# A minibinder against a DUF4154 domain-containing protein

The target was a DUF4154 domain-containing protein from Oceanicoccus.

Target sequence: MHKPSPLISRYLCLLVLMTAPALANEDIVSREYKIKAAYLYNLIKFVNWPESEALSQSTTNICVFGDNPFDGHLNKLSSRKAKGRDIQITYLQPQQDNAACHILFIPRSASAEIAKHDKTKPQLLTVGEDKQFLEEGGLISLVVANNNVQLQINLTKAKELGFEISGNLLEIAKVVK

Starting binder sequence: QEIDMFDFLAALDQANARNARRLYLRFARYLLSLLQDNNAAAAADGDGDDDRDVREEIIRLIKQARFLFFFFYDDD

Predicted complex (target, then binder):
Amino acid sequence: MHKPSPLISRYLCLLVLMTAPALANEDIVSREYKIKAAYLYNLIKFVNWPESEALSQSTTNICVFGDNPFDGHLNKLSSRKAKGRDIQITYLQPQQDNAACHILFIPRSASAEIAKHDKTKPQLLTVGEDKQFLEEGGLISLVVANNNVQLQINLTKAKELGFEISGNLLEIAKVVK
Amino acid sequence: QEIDMFDFLAALDQANARNARRLYLRFARYLLSLLQDNNAAAAADGDGDDDRDVREEIIRLIKQARFLFFFFYDDD
Repeated sequence: MHKPSPLISRYLCLLVLMTAPALANEDIVSREYKIKAAYLYNLIKFVNWPESEALSQSTTNICVFGDNPFDGHLNKLSSRKAKGRDIQITYLQPQQDNAACHILFIPRSASAEIAKHDKTKPQLLTVGEDKQFLEEGGLISLVVANNNVQLQINLTKAKELGFEISGNLLEIAKVVK
Repeated sequence: QEIDMFDFLAALDQANARNARRLYLRFARYLLSLLQDNNAAAAADGDGDDDRDVREEIIRLIKQARFLFFFFYDDD
């Protein structure tokens, strides 16, 4: 009896790709950032930040560096609460300070500019979009693969900085040690 | 037709609450059937690294689908 593992997975991917319409690239990018916004919300719920006087105790601040790839999908989080705290979204310009941010999202368009700085602040949960971001000292990356967004985590570095990450989040993540 | 996570989100975004629950249950049943097939294959051939990696990915997809459904239909 033949195992239906890699051939079936490849077959499923090919079938999905063959049916995409001409507007699917814009729809795929929109769905990508809807999923990434949902992941940023779940980071708030499932990550405990180390204590810091720079961080608000009543509001969780999600900051986006540079260009905003989310359109309106991230702004919808500001009407929600997580762990009893309000959520605030801030779109930073390059010269703006990030000391009050709980999460700093760094889009692909800004990766090279910010690569030299700020990935090692102990209270800042940095989130990029590619695998190299983690190799360069980033904590979390939301990587598109296999028609999905994969959550990848440098767990060792996150623990060194004092973050505690719930097992529930780790169950959906790829851990890069 | 097989549904991936991007197709599930697109359908969920257009659905009302009753249709959204039905879509989630259909997608979850599909993923569970893949998990059952993988478990049967692992039992027959022994537990290899490829079968374990596939099982872990299916479980991850089930949990991601739950997170997305909950995110869109949580109390709003």

All structures and changes in binding described here were computed, and none was measured.

## Helix 3 and the target's surface

The first step changed binder aspartate 53 to glutamate and lysine 63 to alanine, both in helix 3, and was predicted to strengthen binding greatly. The starting design could not be placed reliably on the target, whereas this one docked with Ala63 against target Glu171. Binder Glu53 made no lasting contact. Removing the long lysine may have let the helix approach more closely, though the replacements were not tested separately. This design became the baseline.

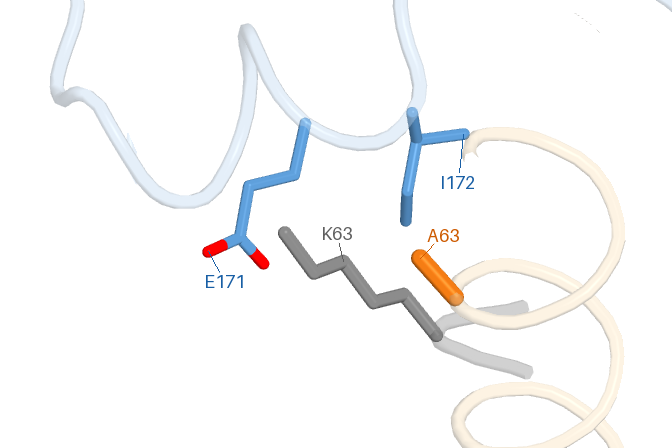
Lysine 63 to alanine near target Glu171 and Ile172, with the old side chain gray, the new one orange and target residues blue. Throughout, dashed lines are the polar contacts of just the one model drawn; the text counts only contacts that most of the models share.

Phenylalanine 67 to methionine and phenylalanine 69 to tyrosine, in the same helix, brought a large predicted gain. Phe67 had rested against target Ala38, Tyr39 and Asn42; Met67 met Tyr39, Asn42 and Ile172, perhaps because a flexible chain fitted there better than a rigid ring. Position 69 stayed out of the interface. As the binder shifted, its Asp7 formed a salt bridge with target Arg31 and its Leu9 reached Arg31 and Lys34, while its Phe72 left Lys34 and Ala38. Both replacements were carried forward.

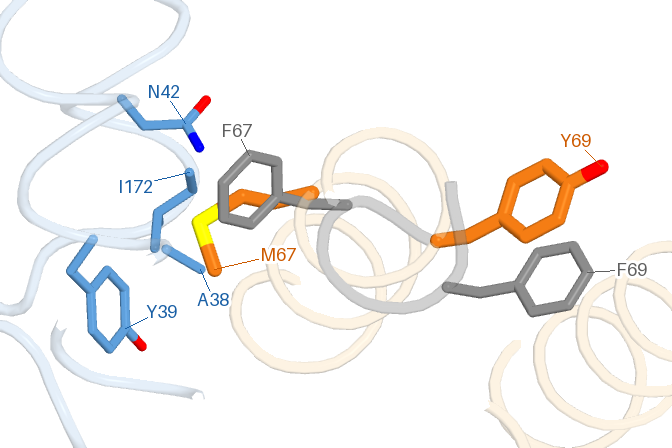
Phenylalanine 67 to methionine and phenylalanine 69 to tyrosine, with target Ala38, Tyr39, Asn42 and Ile172.

## The faces of helices 1 and 3

Phenylalanine 6 to leucine in helix 1, with alanine 63 to arginine, was computed to be highly unfavorable. Phe6 had nestled among target Ile28, Arg31, Glu32, Ile35 and Asn147 to Val149, with a backbone hydrogen bond to Asn147. The smaller leucine reached only Arg31 and Asn147. Arg63 formed a salt bridge with target Glu171 but left Ile172, and binder Met5, Asp7 and Glu57 lost polar interactions. The new charge pair apparently could not offset these losses, and the baseline stood.

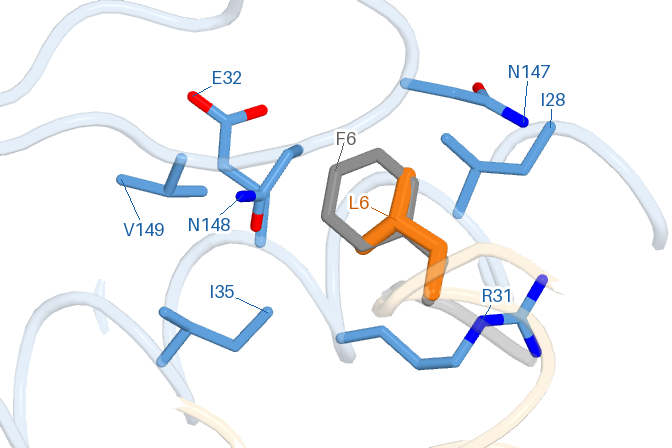
Phenylalanine 6 to leucine among target Ile28, Arg31, Ile35 and Asn147.

The next step combined leucine 9 to threonine in helix 1 with alanine 63 to serine and glutamine 64 to histidine in helix 3, and was far inferior by the score. Thr9 kept target Ile35 but lost Arg31 and Lys34, and Ser63 lost Ile172. His64 preserved glutamine's hydrogen bonds to target Tyr39 and Asn148, but not that to the Val149 backbone. Hydroxyl groups may have suited the packing sites at 9 and 63 poorly, although the blame could not be apportioned. None of the replacements was kept.

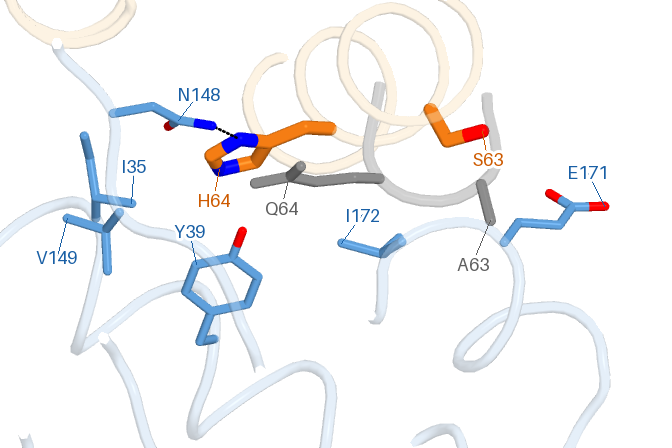
Glutamine 64 to histidine and alanine 63 to serine, with target Tyr39, Asn148, Val149, Glu171 and Ile172.

Glutamine 14 to isoleucine in helix 1 and leucine 68 to tryptophan in helix 3 produced a large predicted loss and were discarded. Gln14 had made no stable contact, while Leu68 had lain against target Ile35. The variant had no dependable docked arrangement, so new contacts could not be read. One possibility was that the bulky indole did not fit where leucine had.

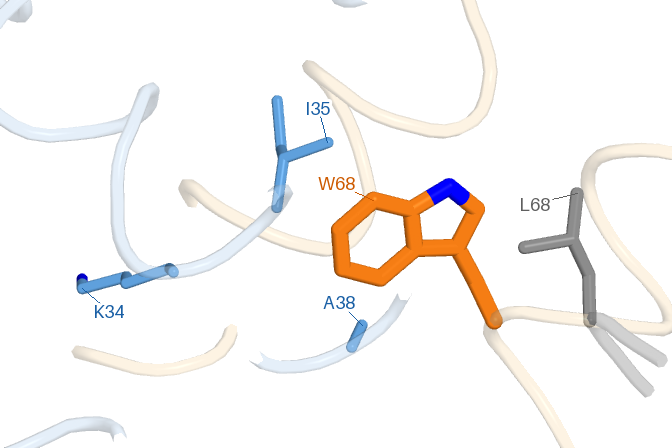
Leucine 68 to tryptophan near target Lys34, Ile35 and Ala38.

A design with aspartate 4 to threonine, leucine 9 to valine and aspartate 76 to glutamine outperformed the baseline in silico. Thr4, in the loop before helix 1, touched target Asn147 as aspartate had; Val9 retained Arg31, Lys34 and Ile35; and the terminal position 76 remained free. Binder Phe72 regained target Lys34, while binder Met5 lost its backbone hydrogen bond to Asn147. These contacts did not clearly explain the gain. All three replacements entered the baseline.

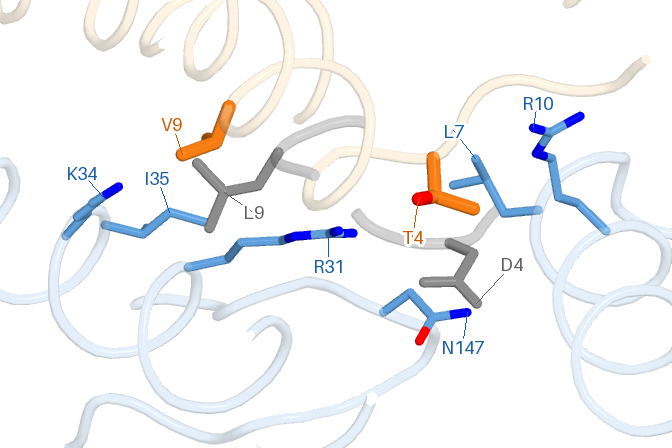
Leucine 9 to valine and aspartate 4 to threonine, with target Arg31, Lys34, Ile35 and Asn147.

Threonine 4 to alanine, together with arginine 60 to alanine in helix 3, was predicted to weaken binding. Ala4 no longer held target Asn147. Arg60 had stretched along target Ile172 and Lys174, whereas alanine only grazed Glu171 and Ile172. The binder also lost the hydrogen bond from its Glu57 to target Gln150. Either truncation could have removed useful packing surface, and neither was retained.

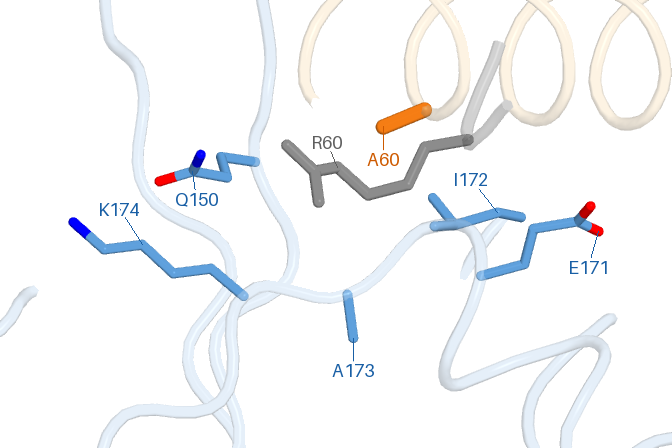
Arginine 60 to alanine beside target Gln150, Glu171, Ile172 and Lys174.

Changing phenylalanine 6 to glutamine, glutamine 64 to leucine and leucine 68 to phenylalanine gave a large predicted loss. Of the target residues around Phe6, glutamine kept only Ile35. Leu64 lay against target Tyr39 and Ile172 but could not reproduce the amide's hydrogen bonds, while Phe68 extended from Ile35 to Ala38 and Tyr39. A polar group had taken an aromatic site and a hydrocarbon a hydrogen-bonding site, and both exchanges were plausibly costly. The baseline was unchanged.

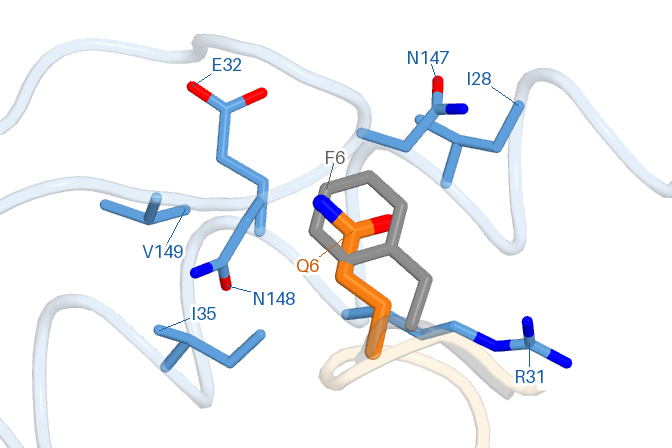
Phenylalanine 6 to glutamine among target Ile28, Arg31, Ile35 and Asn147.

Aspartate 37 to glutamine in helix 2, paired with glutamine 64 to glutamate, underperformed in silico and was dropped. Position 37 had no steady partner in either form. Glu64 still hydrogen-bonded to target Tyr39 and Asn148 but lost the Val149 backbone, and binder Ala63 slipped off target Ile172. Glutamate's carboxylate cannot donate a hydrogen bond as glutamine's amide can, which may account for the difference.

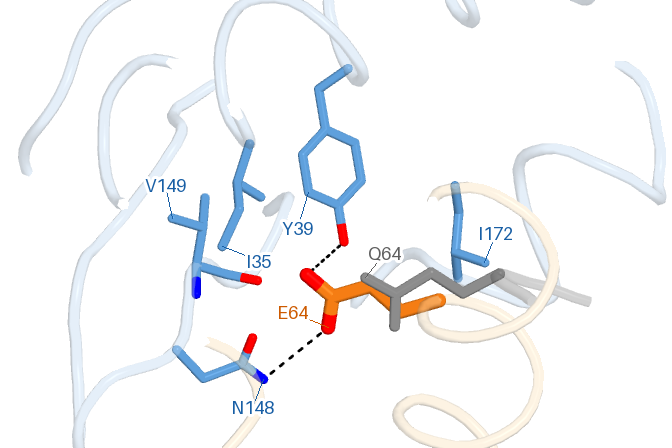
Glutamine 64 to glutamate with target Tyr39, Asn148, Val149 and Ile172.

## The C-terminal end of helix 3

Isoleucine 3 to valine in the N-terminal loop and phenylalanine 71 to tyrosine in helix 3 left predicted binding about the same. Position 3 did not engage the target. Tyr71, like phenylalanine, sat among target Ala38, Tyr41, Leu77 and Arg80, with a backbone hydrogen bond to Arg80. The added hydroxyl found no new partner, and the baseline was retained.

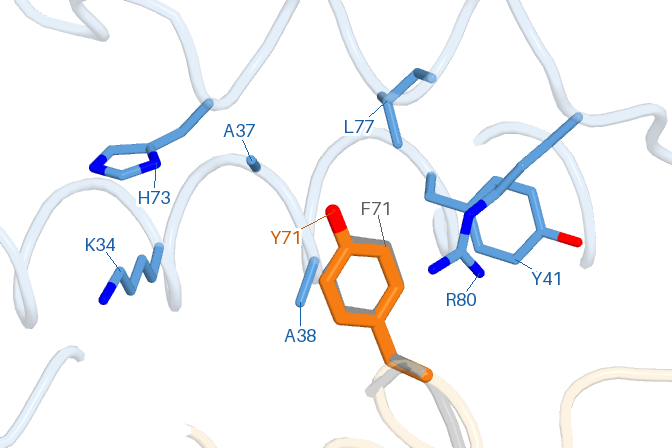
Phenylalanine 71 to tyrosine among target Ala38, Tyr41, His73, Leu77 and Arg80.

Phenylalanine 71 to tyrosine, this time with glutamine 14 to serine, was computed to be neutral and was not adopted. The ring kept the same neighbors, and position 14 remained uninvolved, although binder Val9 lost target Arg31 and binder Phe72 lost Lys34. Together, these two steps suggested that the site accepted either aromatic ring.

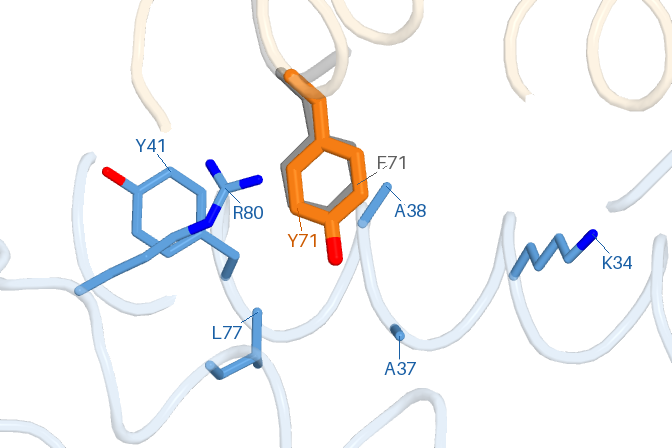
Phenylalanine 71 to tyrosine with target Ala38, Tyr41, Leu77 and Arg80.

## The N-terminal loop and helix 1

Phenylalanine 6 to tyrosine, with glutamate 57 to aspartate in helix 3, was level with the baseline by the score. Tyr6 kept the backbone hydrogen bond to target Asn147 and all of phenylalanine's packing partners except Val149, consistent with a site suited to an aromatic ring. The shorter Asp57 merely brushed target Gln150, so glutamate's hydrogen bond there appeared dispensable. Neither replacement was carried forward.

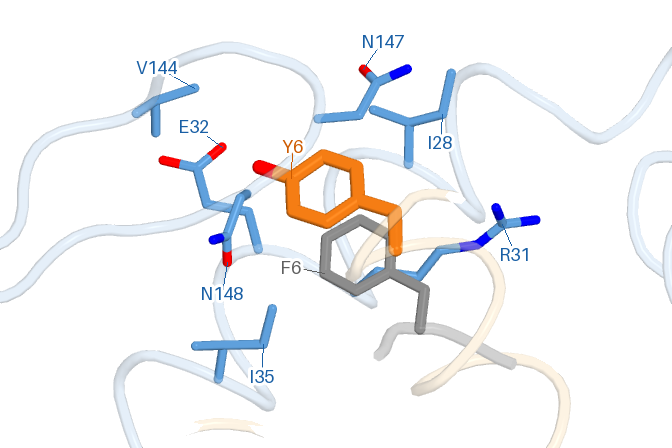
Phenylalanine 6 to tyrosine among target Ile28, Arg31, Glu32, Ile35 and Asn147.

Glutamate 2 to glutamine, methionine 5 to arginine and phenylalanine 6 to valine were together predicted to weaken binding greatly. In the baseline, Glu2 had skimmed target Pro6 and Leu7, and Met5 had leaned on target Asn148. The variant could not be docked with confidence and was set aside. Losing the broad ring of binder Phe6 was a likely contributor, but the new charge beside it could also have mattered.

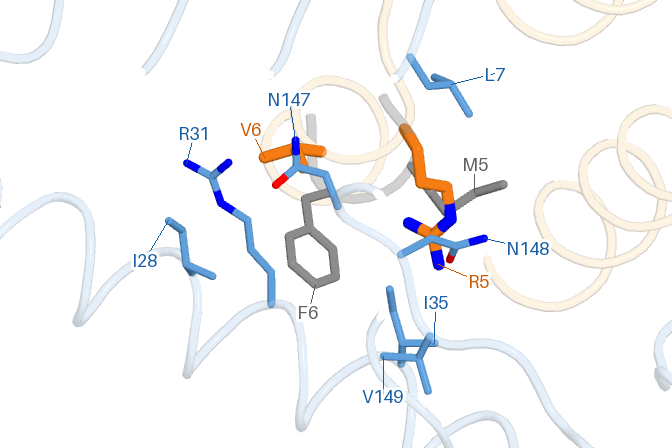
Phenylalanine 6 to valine and methionine 5 to arginine, with the variant laid onto the earlier design's pose near target Ile28, Arg31, Ile35 and Asn148.

Methionine 5 to tryptophan, with alanine 41 to serine in helix 2, proved far inferior by the score. Trp5 still touched target Asn148, and position 41 made no persistent contact. The binder moved, however, so that its Thr4 left target Asn147 and its Phe6 left Glu32 and Ile35. The large indole may have unseated its neighbors. Both replacements were rejected.

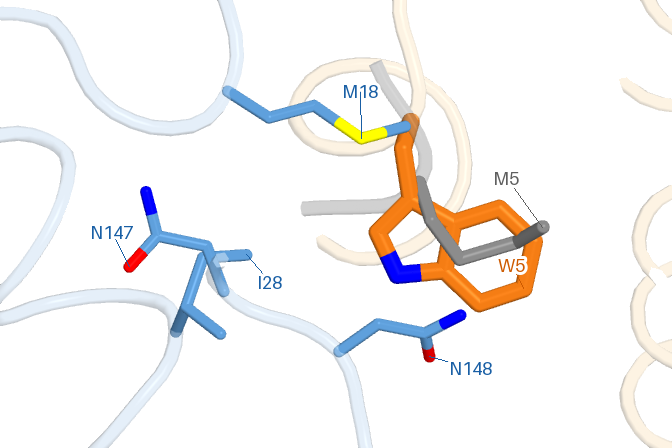
Methionine 5 to tryptophan, with the old binder laid onto the new pose near target Met18, Ile28, Asn147 and Asn148.

Glutamate 2 to tyrosine and arginine 60 to lysine were computed to be unfavorable and were not kept. Tyr2 lost even glutamate's marginal contact. Lys60 preserved the charge but only glanced along target Glu171 to Lys174, and binder Val9, Glu57 and Ala63 lost target Arg31, Gln150 and Ile172, respectively. With the earlier alanine variant, this suggested that arginine's reach and flat guanidinium offered more than charge alone.

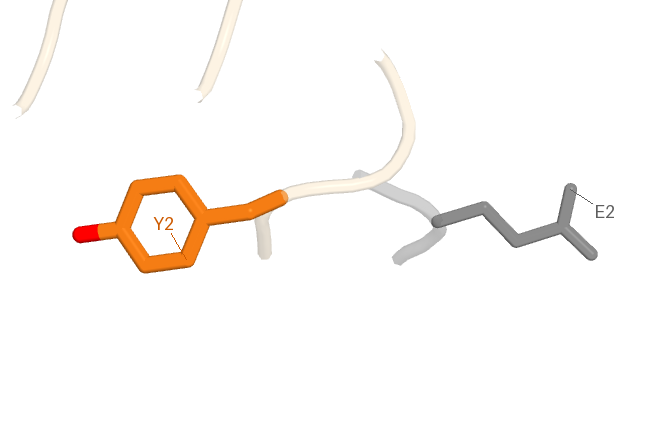
Glutamate 2 to tyrosine, with the old binder laid onto the new pose and no target residue near enough to be drawn.

Alanine 10 to arginine in helix 1, with leucine 34 to tyrosine and aspartate 37 to glutamate in helix 2, made little difference in silico. Arg10 lay against target Arg31 as alanine had, but brought like charges together. Tyr34 lost leucine's faint contact with target Pro6, and position 37 stayed clear. Binder Phe6 gained a backbone hydrogen bond to target Arg31, while binder Val9 lost Lys34. These effects may have canceled, and the baseline stood.

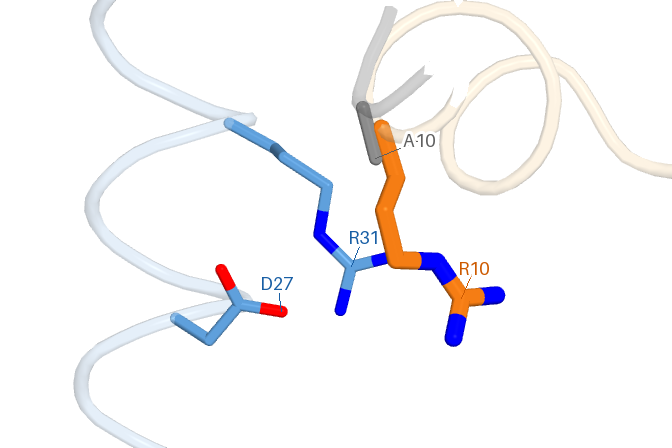
Alanine 10 to arginine beside target Asp27 and Arg31.

Glutamate 2 to aspartate and methionine 5 to threonine led to a predicted loss. Asp2 made no steady contact, while Thr5 stayed against target Asn148 and added hydrogen bonds to it. Binder Gln64, however, lost its own bond to Asn148, and binder Ala63 and Met67 lost target Ile172 and Ala38, respectively. The local gain seemed to come at the expense of helix 3, and the pair was discarded.

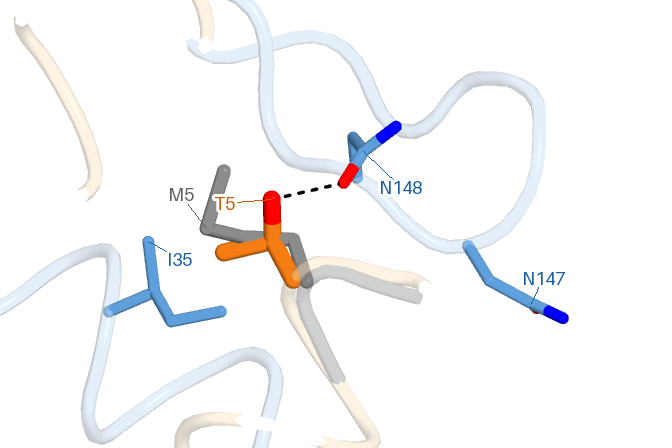
Methionine 5 to threonine with target Ile35, Asn147 and Asn148.

## Helix 2 and the face of helix 3

Tyrosine 30 to phenylalanine in helix 2 and leucine 68 to phenylalanine in helix 3 underperformed the baseline in silico and were not adopted. Phe30 found target Tyr11 and Leu14, where tyrosine had no stable partner, and Phe68 added target Ala38 and Tyr39 to Ile35. Meanwhile, binder Phe6 lost its backbone bond to target Asn147, binder Val9 left Arg31, and binder Gln64 traded packing against Tyr39 for contacts with Ile172. The added packing may have come at the cost of the existing fit.

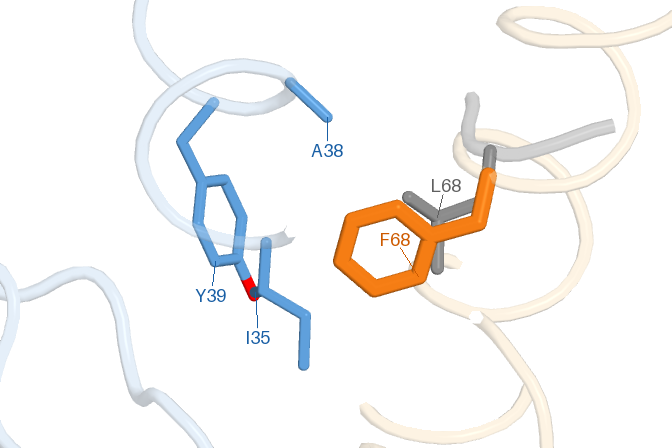
Leucine 68 to phenylalanine against target Ile35, Ala38 and Tyr39.

## The interface as a whole

The best design was the baseline set in the sixth step, which was predicted to bind far more strongly than the start. Its replacements had introduced Thr4, Val9, Glu53, Ala63, Met67, Tyr69 and Gln76.

Final binder sequence: QEITMFDFVAALDQANARNARRLYLRFARYLLSLLQDNNAAAAADGDGDDDREVREEIIRLIAQARMLYFFFYDDQ

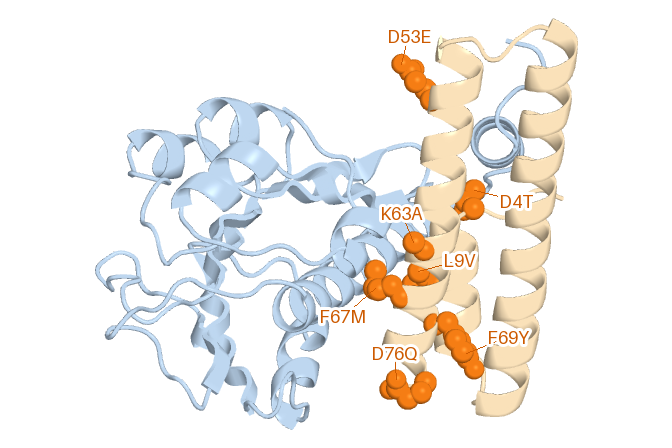
The final complex, with the target pale blue, the binder pale orange and side chains that differ from the start as orange spheres.

The predictions favored a binder that engaged this target through helices 1 and 3, although replacements always came in groups, so individual preferences remained inferences. On helix 1, they favored phenylalanine or tyrosine at position 6, between the target's Ile28 to Ile35 helix and its Asn147 to Val149 segment, with methionine at 5 and an aliphatic side chain at 9. Binder Asp7 and Asp13, never varied, supplied salt bridges to target Arg31 and Lys34.

On helix 3, they favored arginine at 60 and a small alanine at 63 against target Ile172, and a glutamine amide at 64 to bond with target Tyr39, Asn148 and the Val149 backbone. Flexible methionine at 67, leucine at 68 and phenylalanine or tyrosine at 71 completed the binder's face.

The predictions disfavored designs that removed the ring at 6, shortened 60, enlarged 63 or 68, gave up the amide at 64, or put tryptophan, arginine or threonine at 5. A new salt bridge, hydrogen bond or patch of packing was repeatedly insufficient for a predicted gain when the contacts of binder Phe6 or Gln64 were disturbed.